User: What surface of the target does this antibody Fv cover? The target is an ANTAR domain-containing protein from Streptomyces.

Target sequence: MAAAPELEVVQVLADAAALGLQNRRAYTRCRTLSGQLQEALSSRVRIEQAKGMLAERWGVRADQAFVALRQYARRRRLALDRAAGMVIEGAAADAELRREIDEGPEGPAWSPGHQGV

Starting Fv: VH: DVQLQESGPSLVKPSQTLSLTCSVTGDSIARRLNSWIRKFPGNRLEYMGYVDYMGDTNYNPSLKSRISITRDTSKNQYYLDLNSVTTEDTATYYCANRGGVYWGQGTLVTVSA VL: DIVLTQSPATLSVTPGNSVSLSCRASQSVNPILHWYQQKSHESPRLLIKYTTERNSGIPSRFSGSGSGTDFTLSINSVETEDFGMYFCQQRQLNPYTFGGGTKLEIK

Computed backbone of the complex, before any changes:
């Protein structure tokens, strides 16, 4: 049986290692969360800017412009912030954006929203 | 094929509410921008407004205090209510959707005492 | 409101000849400018959407062009069924507006 002093040293080292791992995991989780928050903020800024640009361009409310933007993104299977970036950069054609709200989706099997039940 | 058909009274008295129904077959209004347009004597067209596939409305500002466009997706119908009509509201009323791809036949509504 | 001014108000043409109808906007509506045909006792028929795109089923003799504030509907080799009213519509800004129309009639 290890002498009591040697067992105590091993226990202290194990406790210190456990605390070190907990600190590392907490730091890593904090860094990950901070990066995710930063990306979410940047994404929201782009979306709000695109909504504002379309609302000004068309003289409509921002929520109507958002409908156009969201439908455009959905049809092209793009992330919403990616579609917003395309609007900001002038890469999204106005006809395509307006078609998404003017004509709606193809065919009766398509149902992009159920909020009007 | 998609068909739209307007229905409602052909004569309405001043100060009353004009109420019209658009019945749609061959497509679901739940996925469409559904609008009302009217044509006055003398061939002047006026866009009145729409209800979109999210249930949001957009009205011509000149009518905003008097107009209501609603829908019932279970009946595949949408509606126009125009309050406090005058003889100046005499027109042929059309329903249309898909940005003007499909139109109803139109219904003449006369506002007269 | 965006005012659309169509000219001429009436256009007389012999079948087989080509014509151009003008629509001028009080401010830019590019490319959200559409063209409709309406014959007597009929509903409007969408001919051209987004300045240049023919609607499904529209004959190729119809074409649209223009940008900014000046737009043209062209009808190559007018046929007898083409006579009637023609309207432009903008959907750039609310309220959406129509032009006053051009009547195309037989010469």
């Amino acid at each position: 049986m290890a002498a009591a002093p040697e067992l105590e040293v091993v226990q202290v080292l194990a406790d210190a290692a456990a605390l070190g791992l907990q600190n590392r995991r907490a730091y890593t989780r904090c860094r990950t969360l901070s990066g995710q928050l930063q990306e979410a903020l940047s994404s929201r800024v782009r979306i709000e800017q695109a909504k504002g640009m379309l609302a000004e361009r068309w003289g409509v409310r921002a929520d109507q412009a958002f409908v156009a933007l969201r439908q455009y993104a959905r049809r092209r299977r793009l992330a919403l912030d990616r579609a917003a970036g395309m609007v900001i950069e002038g890469a999204a054609a106005d006809a395509e954006l307006r078609r998404e709200i003017d004509e709606g989706p193809e065919g009766p099997a398509w149902s992009p929203g159920h909020q009007g039940v | 094929d998609v068909q739209l058909q307007e229905s409602g009274p052909s004569l309405v008295k001043p100060s009353q509410t004009l109420s019209l129904t658009c019945s749609v077959t061959g497509d679901s209004i739940a996925r469409r921008l559904n609008s009302w347009i009217r044509k006055f004597p003398g061939n002047r067209l006026e866009y009145m407004g729409y209800v979109d596939y999210m249930g949001d409305t957009n009205y011509n500002p000149s009518l905003k205090s008097r107009i209501s466009i609603t829908r019932d997706t279970s009946k595949n119908q949408y509606y126009l209510d125009l309050n406090s009509v005058t003889t100046e509201d005499t027109a042929t009323y059309y329903c249309a959707n898909r940005g003007g791809v499909y139109w109803g036949q139109g219904t003449l509504v006369t506002v007269s005492a | 409101d965006i005012v659309l001014t169509q000219s001429p108000a009436t256009l007389s043409v012999t079948p087989g000849n080509s014509v151009s109808l003008s629509c001028r906007a009080s401010q830019s509506v590019n490319p959200i400018l559409h063209w409709y045909q309406q014959k007597s006792h009929e509903s409007p028929r969408l001919l051209i959407k987004y300045t240049t795109e023919r609607n499904s089923g529209i004959p190729s003799r119809f074409s649209g062009s223009g940008s900014g504030t000046d737009f043209t509907l062209s009808i190559n080799s007018v046929e007898t069924e083409d006579f009637g009213m023609y309207f432009c519509q903008q959907r750039q800004l609310n309220p959406y507006t129509f032009g006053g129309g051009t009547k195309l009639e037989i010469k």

Model: It covers a highly charged helical stretch from D94 to E103, the following loop at P105, and a neighbouring patch around R57, W58, Q64 and V67. Target residues have no prefix, while H: and L: mark the antibody's heavy and light chains, each numbered sequentially. Every structure and outcome here is computed, with no experiment behind it. Each mutant is compared with the template, meaning the best design so far.

User: What does L:N94F do? This CDR-L3 asparagine only grazes W58, G59 and V60.

Model: Predicted binding is unchanged. The phenylalanine also just skims W58 and G59, and L:L93 loses its packing on W58. The ring apparently finds little to grip.

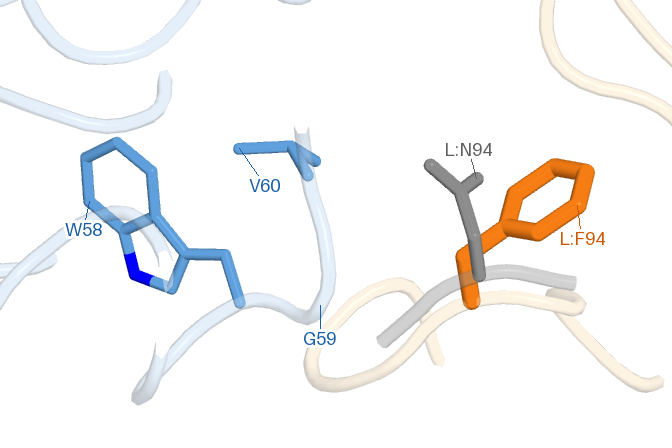
L:N94F beside W58, G59 and V60, with the old side chain gray, the new one orange and target residues blue. The close-ups each come from a single predicted structure, whose polar contacts are dashed; some don't hold up in repeat predictions, and the text doesn't count them.

User: And H:L33Y, where the CDR-H1 leucine rests on I101?

Model: It ranks about level with the template. Tyrosine keeps the I101 contact and L:Y96 gains packing on R98, but hydrogen bonds from H:Y50 to Q64 and L:Q92 to R57 disappear. The gains and losses may cancel.

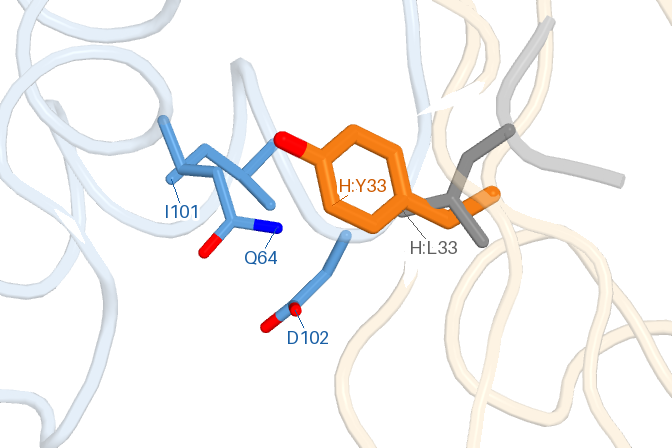
H:L33Y with Q64, I101 and D102.

User: H:D52 in CDR-H2 makes only glancing contact with Q64. What about H:D52S?

Model: This replacement is predicted to improve binding, and the mutant becomes the template. Serine hardly reaches Q64 either, but H:N58 gains a hydrogen bond to the G59 backbone and L:Y50 packs on R98. The benefit looks indirect, perhaps because a smaller, uncharged residue lets its neighbours settle.

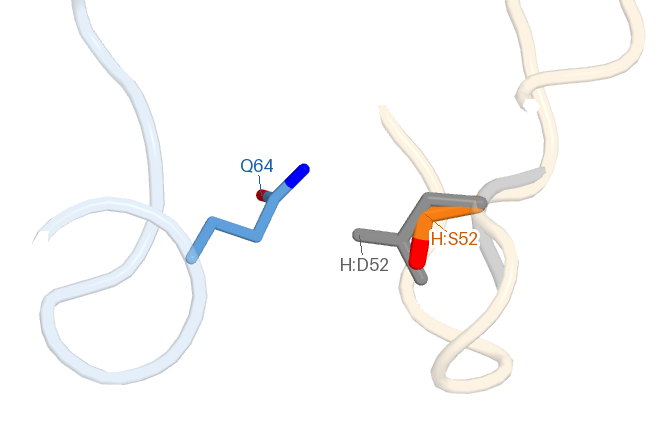
H:D52S near Q64, with the old binder laid onto the new pose.

User: How does L:P31E fare? That CDR-L1 proline lies against D94 and A95.

Model: It ranks lower. Glutamate packs on A95 and hydrogen-bonds to its backbone, while L:I32 takes over the D94 contact. An acid near D94 may be unwelcome, and the loop may miss proline's rigidity.

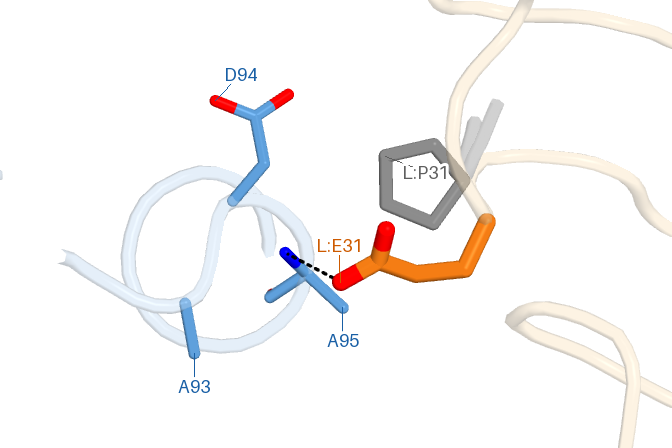
L:P31E with A93, D94 and A95.

User: L:Q92 in CDR-L3 hydrogen-bonds to the R57 backbone. What happens with L:Q92D?

Model: Predicted binding stays about the same. Aspartate forms a salt bridge with R57 and hydrogen-bonds to W58, but sits near the like charge of D94. H:G99 also loses its backbone bond to D102, so the new interactions may simply be offset.

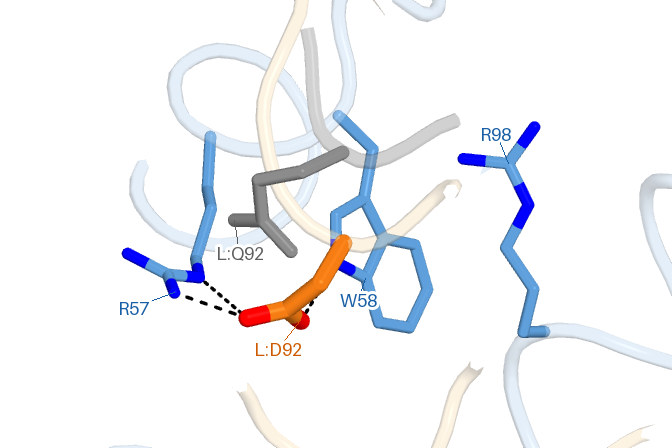
L:Q92D with R57, W58 and R98.

User: What about H:R32H? The CDR-H1 arginine hydrogen-bonds to the backbones of E103 and P105.

Model: The mutant is less likely to bind, by the model. Histidine keeps the bond to E103 but not to P105, and H:M54 loses contact with D63. Arginine's length and spread of hydrogen-bond donors probably suit the backbone carbonyls at this helix end.

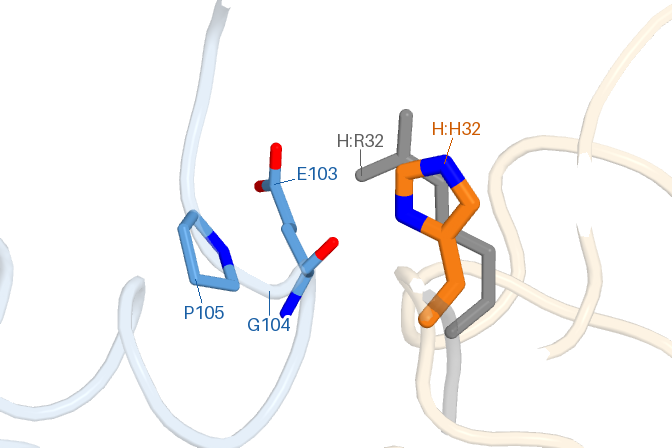
H:R32H with E103, G104 and P105.

User: L:Y50 in CDR-L2 packs against A95, R98 and R99 and hydrogen-bonds to D102. What does L:Y50Q do?

Model: It ranks far lower, and the model cannot place the antibody with confidence. That leaves no new contacts to interpret, but glutamine presumably cannot supply the broad, flat surface that the ring lays against the helix.

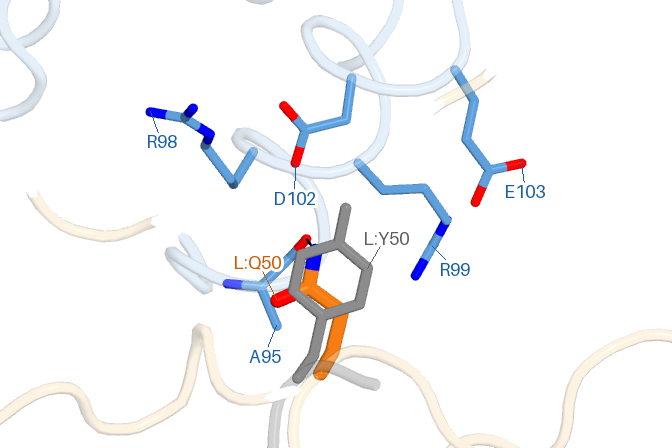
L:Y50Q with A95, R98, R99, D102 and E103.

User: And H:L33W? In the current template, the leucine touches I101 and D102.

Model: Predicted binding is sharply reduced, and no reliable pose emerges. Since tyrosine was tolerated earlier, the likely problem is that tryptophan's wider double ring exceeds the space available.

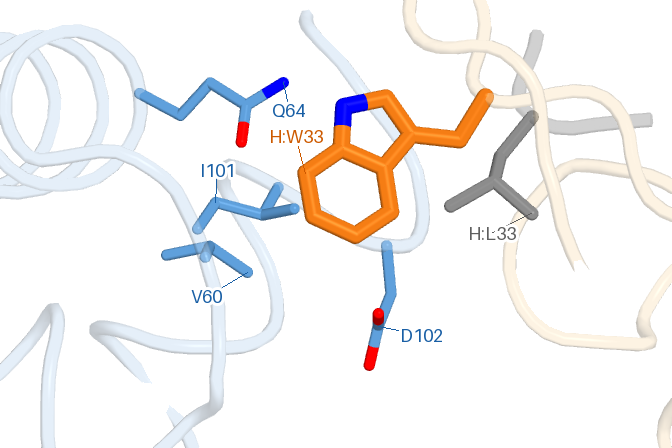
H:L33W with V60, Q64, I101 and D102.

User: How about H:M54L, at the CDR-H2 methionine that contacts D63, Q64, V67 and W110?

Model: It ranks higher and takes over as the template. Leucine keeps D63, Q64 and V67 and trades W110 for P112. H:R31 picks up W110 and L:R91 packs on D102, though H:N58 loses its bond to G59. A less flexible hydrophobic side chain may sit more snugly on this helix.

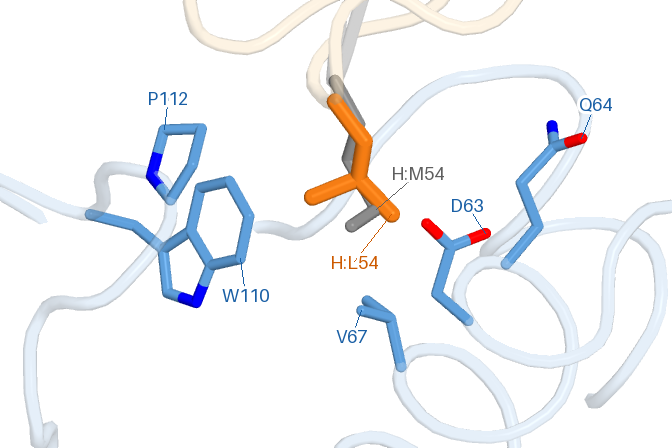
H:M54L with D63, Q64, V67, W110 and P112.

User: What does H:L33K make of the leucine's place against I101 and D102?

Model: It is predicted to weaken binding. Lysine makes a salt bridge with D102, but gives up the I101 packing and brings its positive charge close to R98. The ion pair seemingly cannot repay those costs.

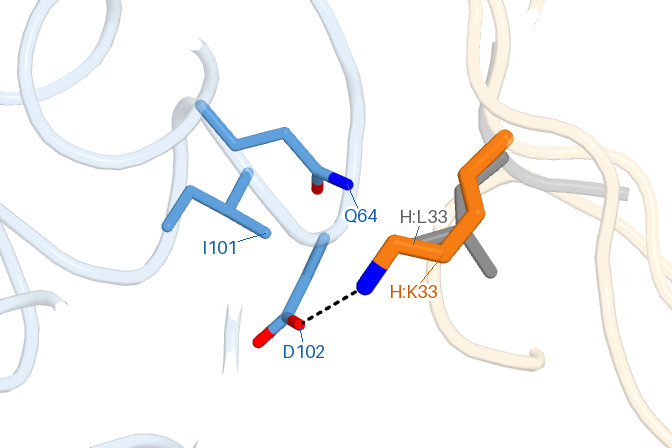
H:L33K with Q64, I101 and D102.

User: H:Y53 in CDR-H2 lies against V67, G104, P105 and W110 and hydrogen-bonds to the E100 backbone. What about H:Y53K?

Model: The ranking holds about steady, so the tyrosine stays. Lysine exchanges the ring's contacts for a salt bridge with E100, and H:R31 shifts from W110 to P105. Here a charge pair seems able to stand in for packing.

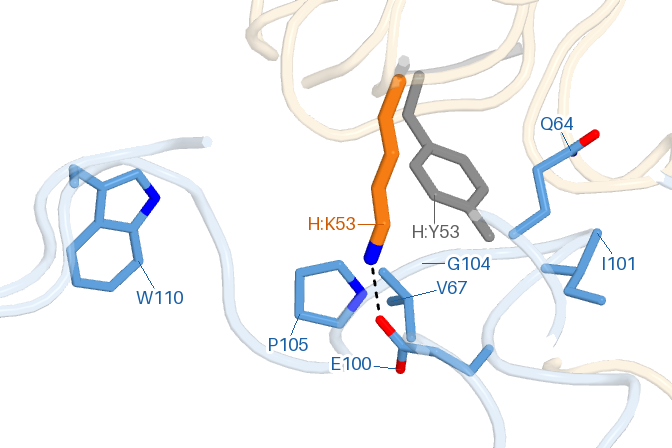
H:Y53K with Q64, V67, E100, I101, G104, P105 and W110.

User: What happens with H:Y50H? This heavy-chain tyrosine in CDR-H2 hydrogen-bonds to Q64.

Model: The replacement is predicted to impair binding. Histidine makes no lasting contact with the target, and H:R31 loses W110. The shorter side chain probably cannot reach Q64.

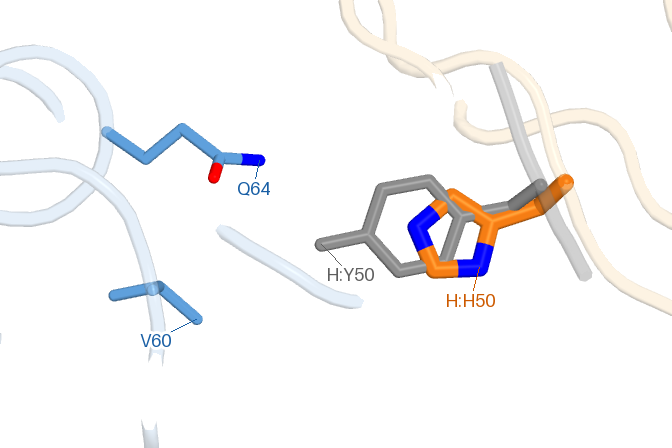
H:Y50H with V60 and Q64.

User: And H:Y50F, at the same partner of Q64?

Model: Predicted binding is reduced. Phenylalanine only brushes G59, V60 and Q64, and H:L54 comes off V67. Both replacements point to a role for the tyrosine hydroxyl, although H:L33Y lost the same hydrogen bond without a net penalty.

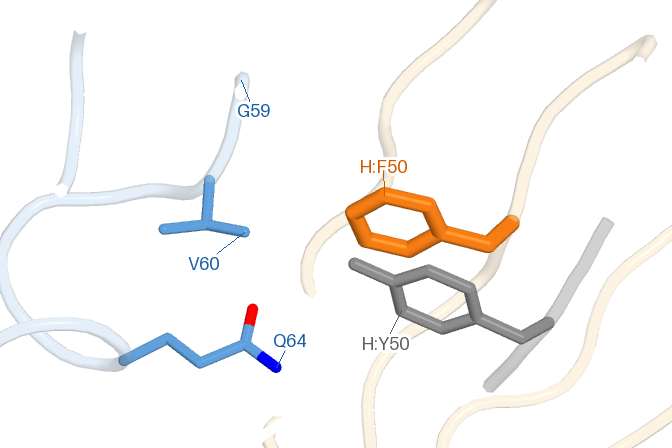
H:Y50F with G59, V60 and Q64.

User: What about H:S28Y, H:D56N and H:R98Y together? H:S28 in CDR-H1 has no consistent target contact. H:D56 in CDR-H2 packs on R61 and forms a salt bridge with it, but lies near the acidic D63. H:R98 in CDR-H3 rests on E103.

Model: This mutant is more likely to bind, by the model, and all three replacements enter the template. H:Y28 packs on W110, H114, Q115 and G116 in the target's C-terminal tail and hydrogen-bonds to the S111 and H114 backbones. H:R31 moves from W110 to P105, G107 and P108.

H:N56 still packs on R61, shedding both the salt bridge and the like-charge contact with D63, while H:Y98 stays on E103. The added hold on the tail is a plausible explanation, but no single replacement can be credited.

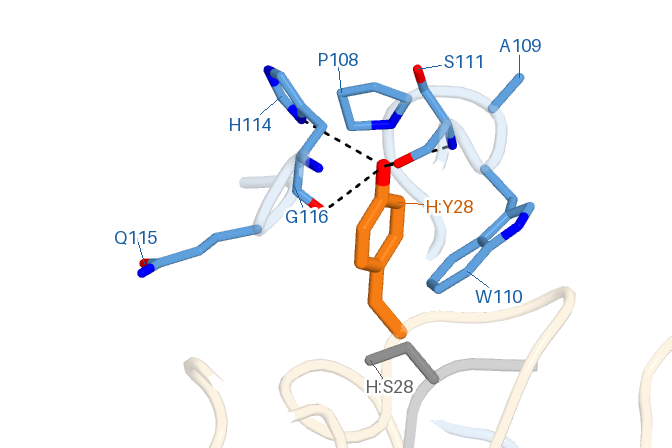
H:S28Y with tail residues P108 to S111 and H114 to G116.

User: L:I32 in CDR-L1 packs against W58 and R98. How does L:I32Y compare?

Model: It ranks much the same. Tyrosine preserves both contacts and adds a hydrogen bond to W58. The packing may already supply most of what this position can offer.

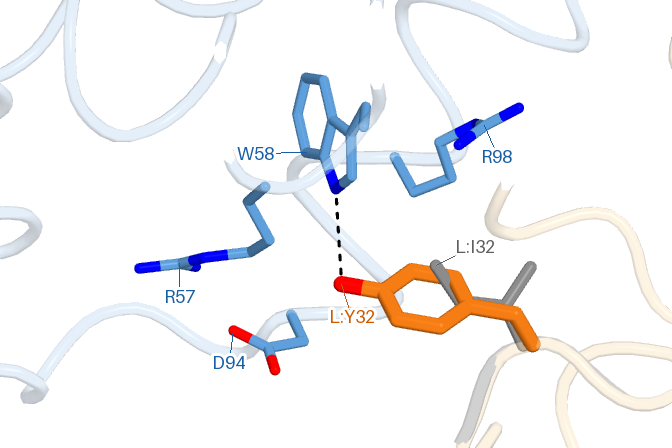
L:I32Y with R57, W58, D94 and R98.

User: What about L:Q92E, replacing the glutamine that bonds to the R57 backbone?

Model: Predicted binding is unchanged. Glutamate forms a salt bridge with R57 and a hydrogen bond to W58, but L:I32 and L:L93 both lose their packing on W58. As with aspartate, polar gains appear to be balanced by losses elsewhere.

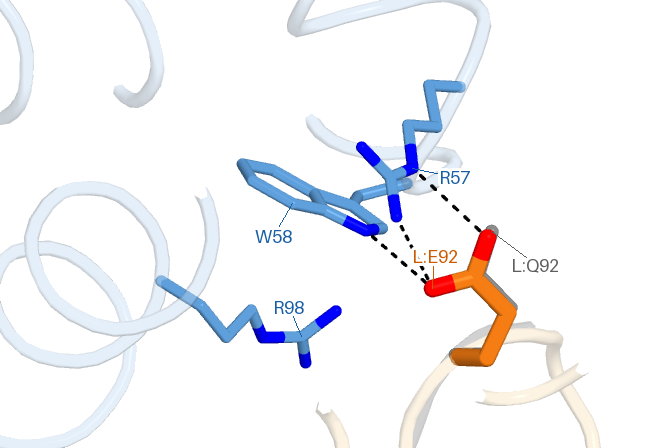
L:Q92E with R57, W58 and R98.

User: And L:Y50F, at the tyrosine that covers A95, R98 and R99 and bonds to D102?

Model: The mutant ranks alongside the template. Phenylalanine keeps the packing and drops the hydrogen bond. Set beside the glutamine result, this suggests that the ring matters here and the hydroxyl is dispensable.

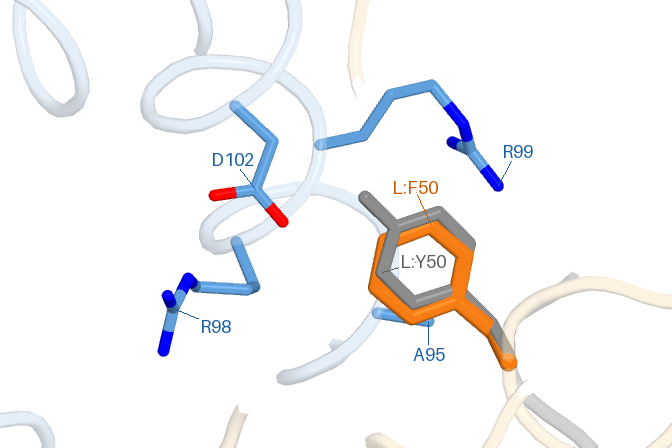
L:Y50F with A95, R98, R99 and D102.

User: What about combining H:Y28F, H:Y53E and L:Q92W? H:Y28 packs on the tail and bonds to the S111 and H114 backbones, H:Y53 contacts V67, G104 and P105, and L:Q92 bonds to the R57 backbone.

Model: The combination is predicted to weaken binding. H:F28 still packs on the tail but without the hydrogen bonds, and H:E53 scarcely meets V67 and P105. L:W92 packs on R57, W58 and D94, while L:I32 loses W58. The missing tail bonds or an acid near E100 could be responsible, but the effects cannot be separated.

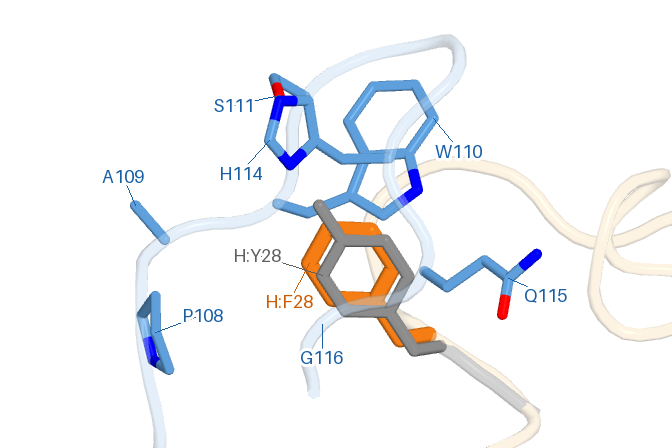
H:Y28F with tail residues P108 to S111 and H114 to G116.

User: Which design comes out best overall?

Model: The template carrying H:S28Y, H:D52S, H:M54L, H:D56N and H:R98Y, with the light chain unchanged. It ranks far higher than the starting Fv, though its predicted interface is only moderately confident.

Final Fv: VH: DVQLQESGPSLVKPSQTLSLTCSVTGDYIARRLNSWIRKFPGNRLEYMGYVSYLGNTNYNPSLKSRISITRDTSKNQYYLDLNSVTTEDTATYYCANYGGVYWGQGTLVTVSA VL: DIVLTQSPATLSVTPGNSVSLSCRASQSVNPILHWYQQKSHESPRLLIKYTTERNSGIPSRFSGSGSGTDFTLSINSVETEDFGMYFCQQRQLNPYTFGGGTKLEIK

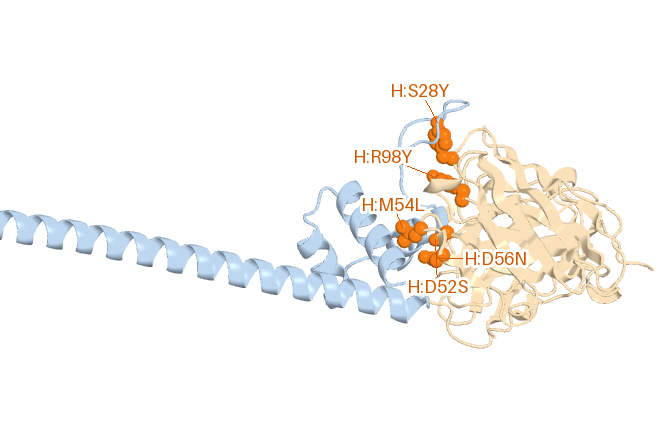
The final complex, with the target pale blue, the binder pale orange and side chains that differ from the start as orange spheres.

User: So what does this target want from a binder?

Model: Along the D94 to E103 helix, the predictions favor an aromatic ring at L:50, either tyrosine or phenylalanine, and an uncharged residue at H:33 that packs on I101, with leucine sufficient and tyrosine tolerated. They also favor proline at L:31 and arginine at H:32, reaching the backbone at the helix end. The best design retains salt bridges from L:R91 to D102, L:K49 to E103 and L:E53 to R99, though these are not tested individually.

Around Q64 and V67, they favor tyrosine at H:50, a small neutral serine at H:52 and leucine at H:54. Tyrosine at H:28, lying on the tail, is favored as part of a set with H:N56 and H:Y98.

They argue against glutamine at L:50, tryptophan or lysine at H:33, glutamate at L:31, histidine at H:32, and histidine or phenylalanine at H:50. Extra salt bridges to R57, E100 or D102 bring no predicted gain in these mutants, where each comes at the expense of existing packing.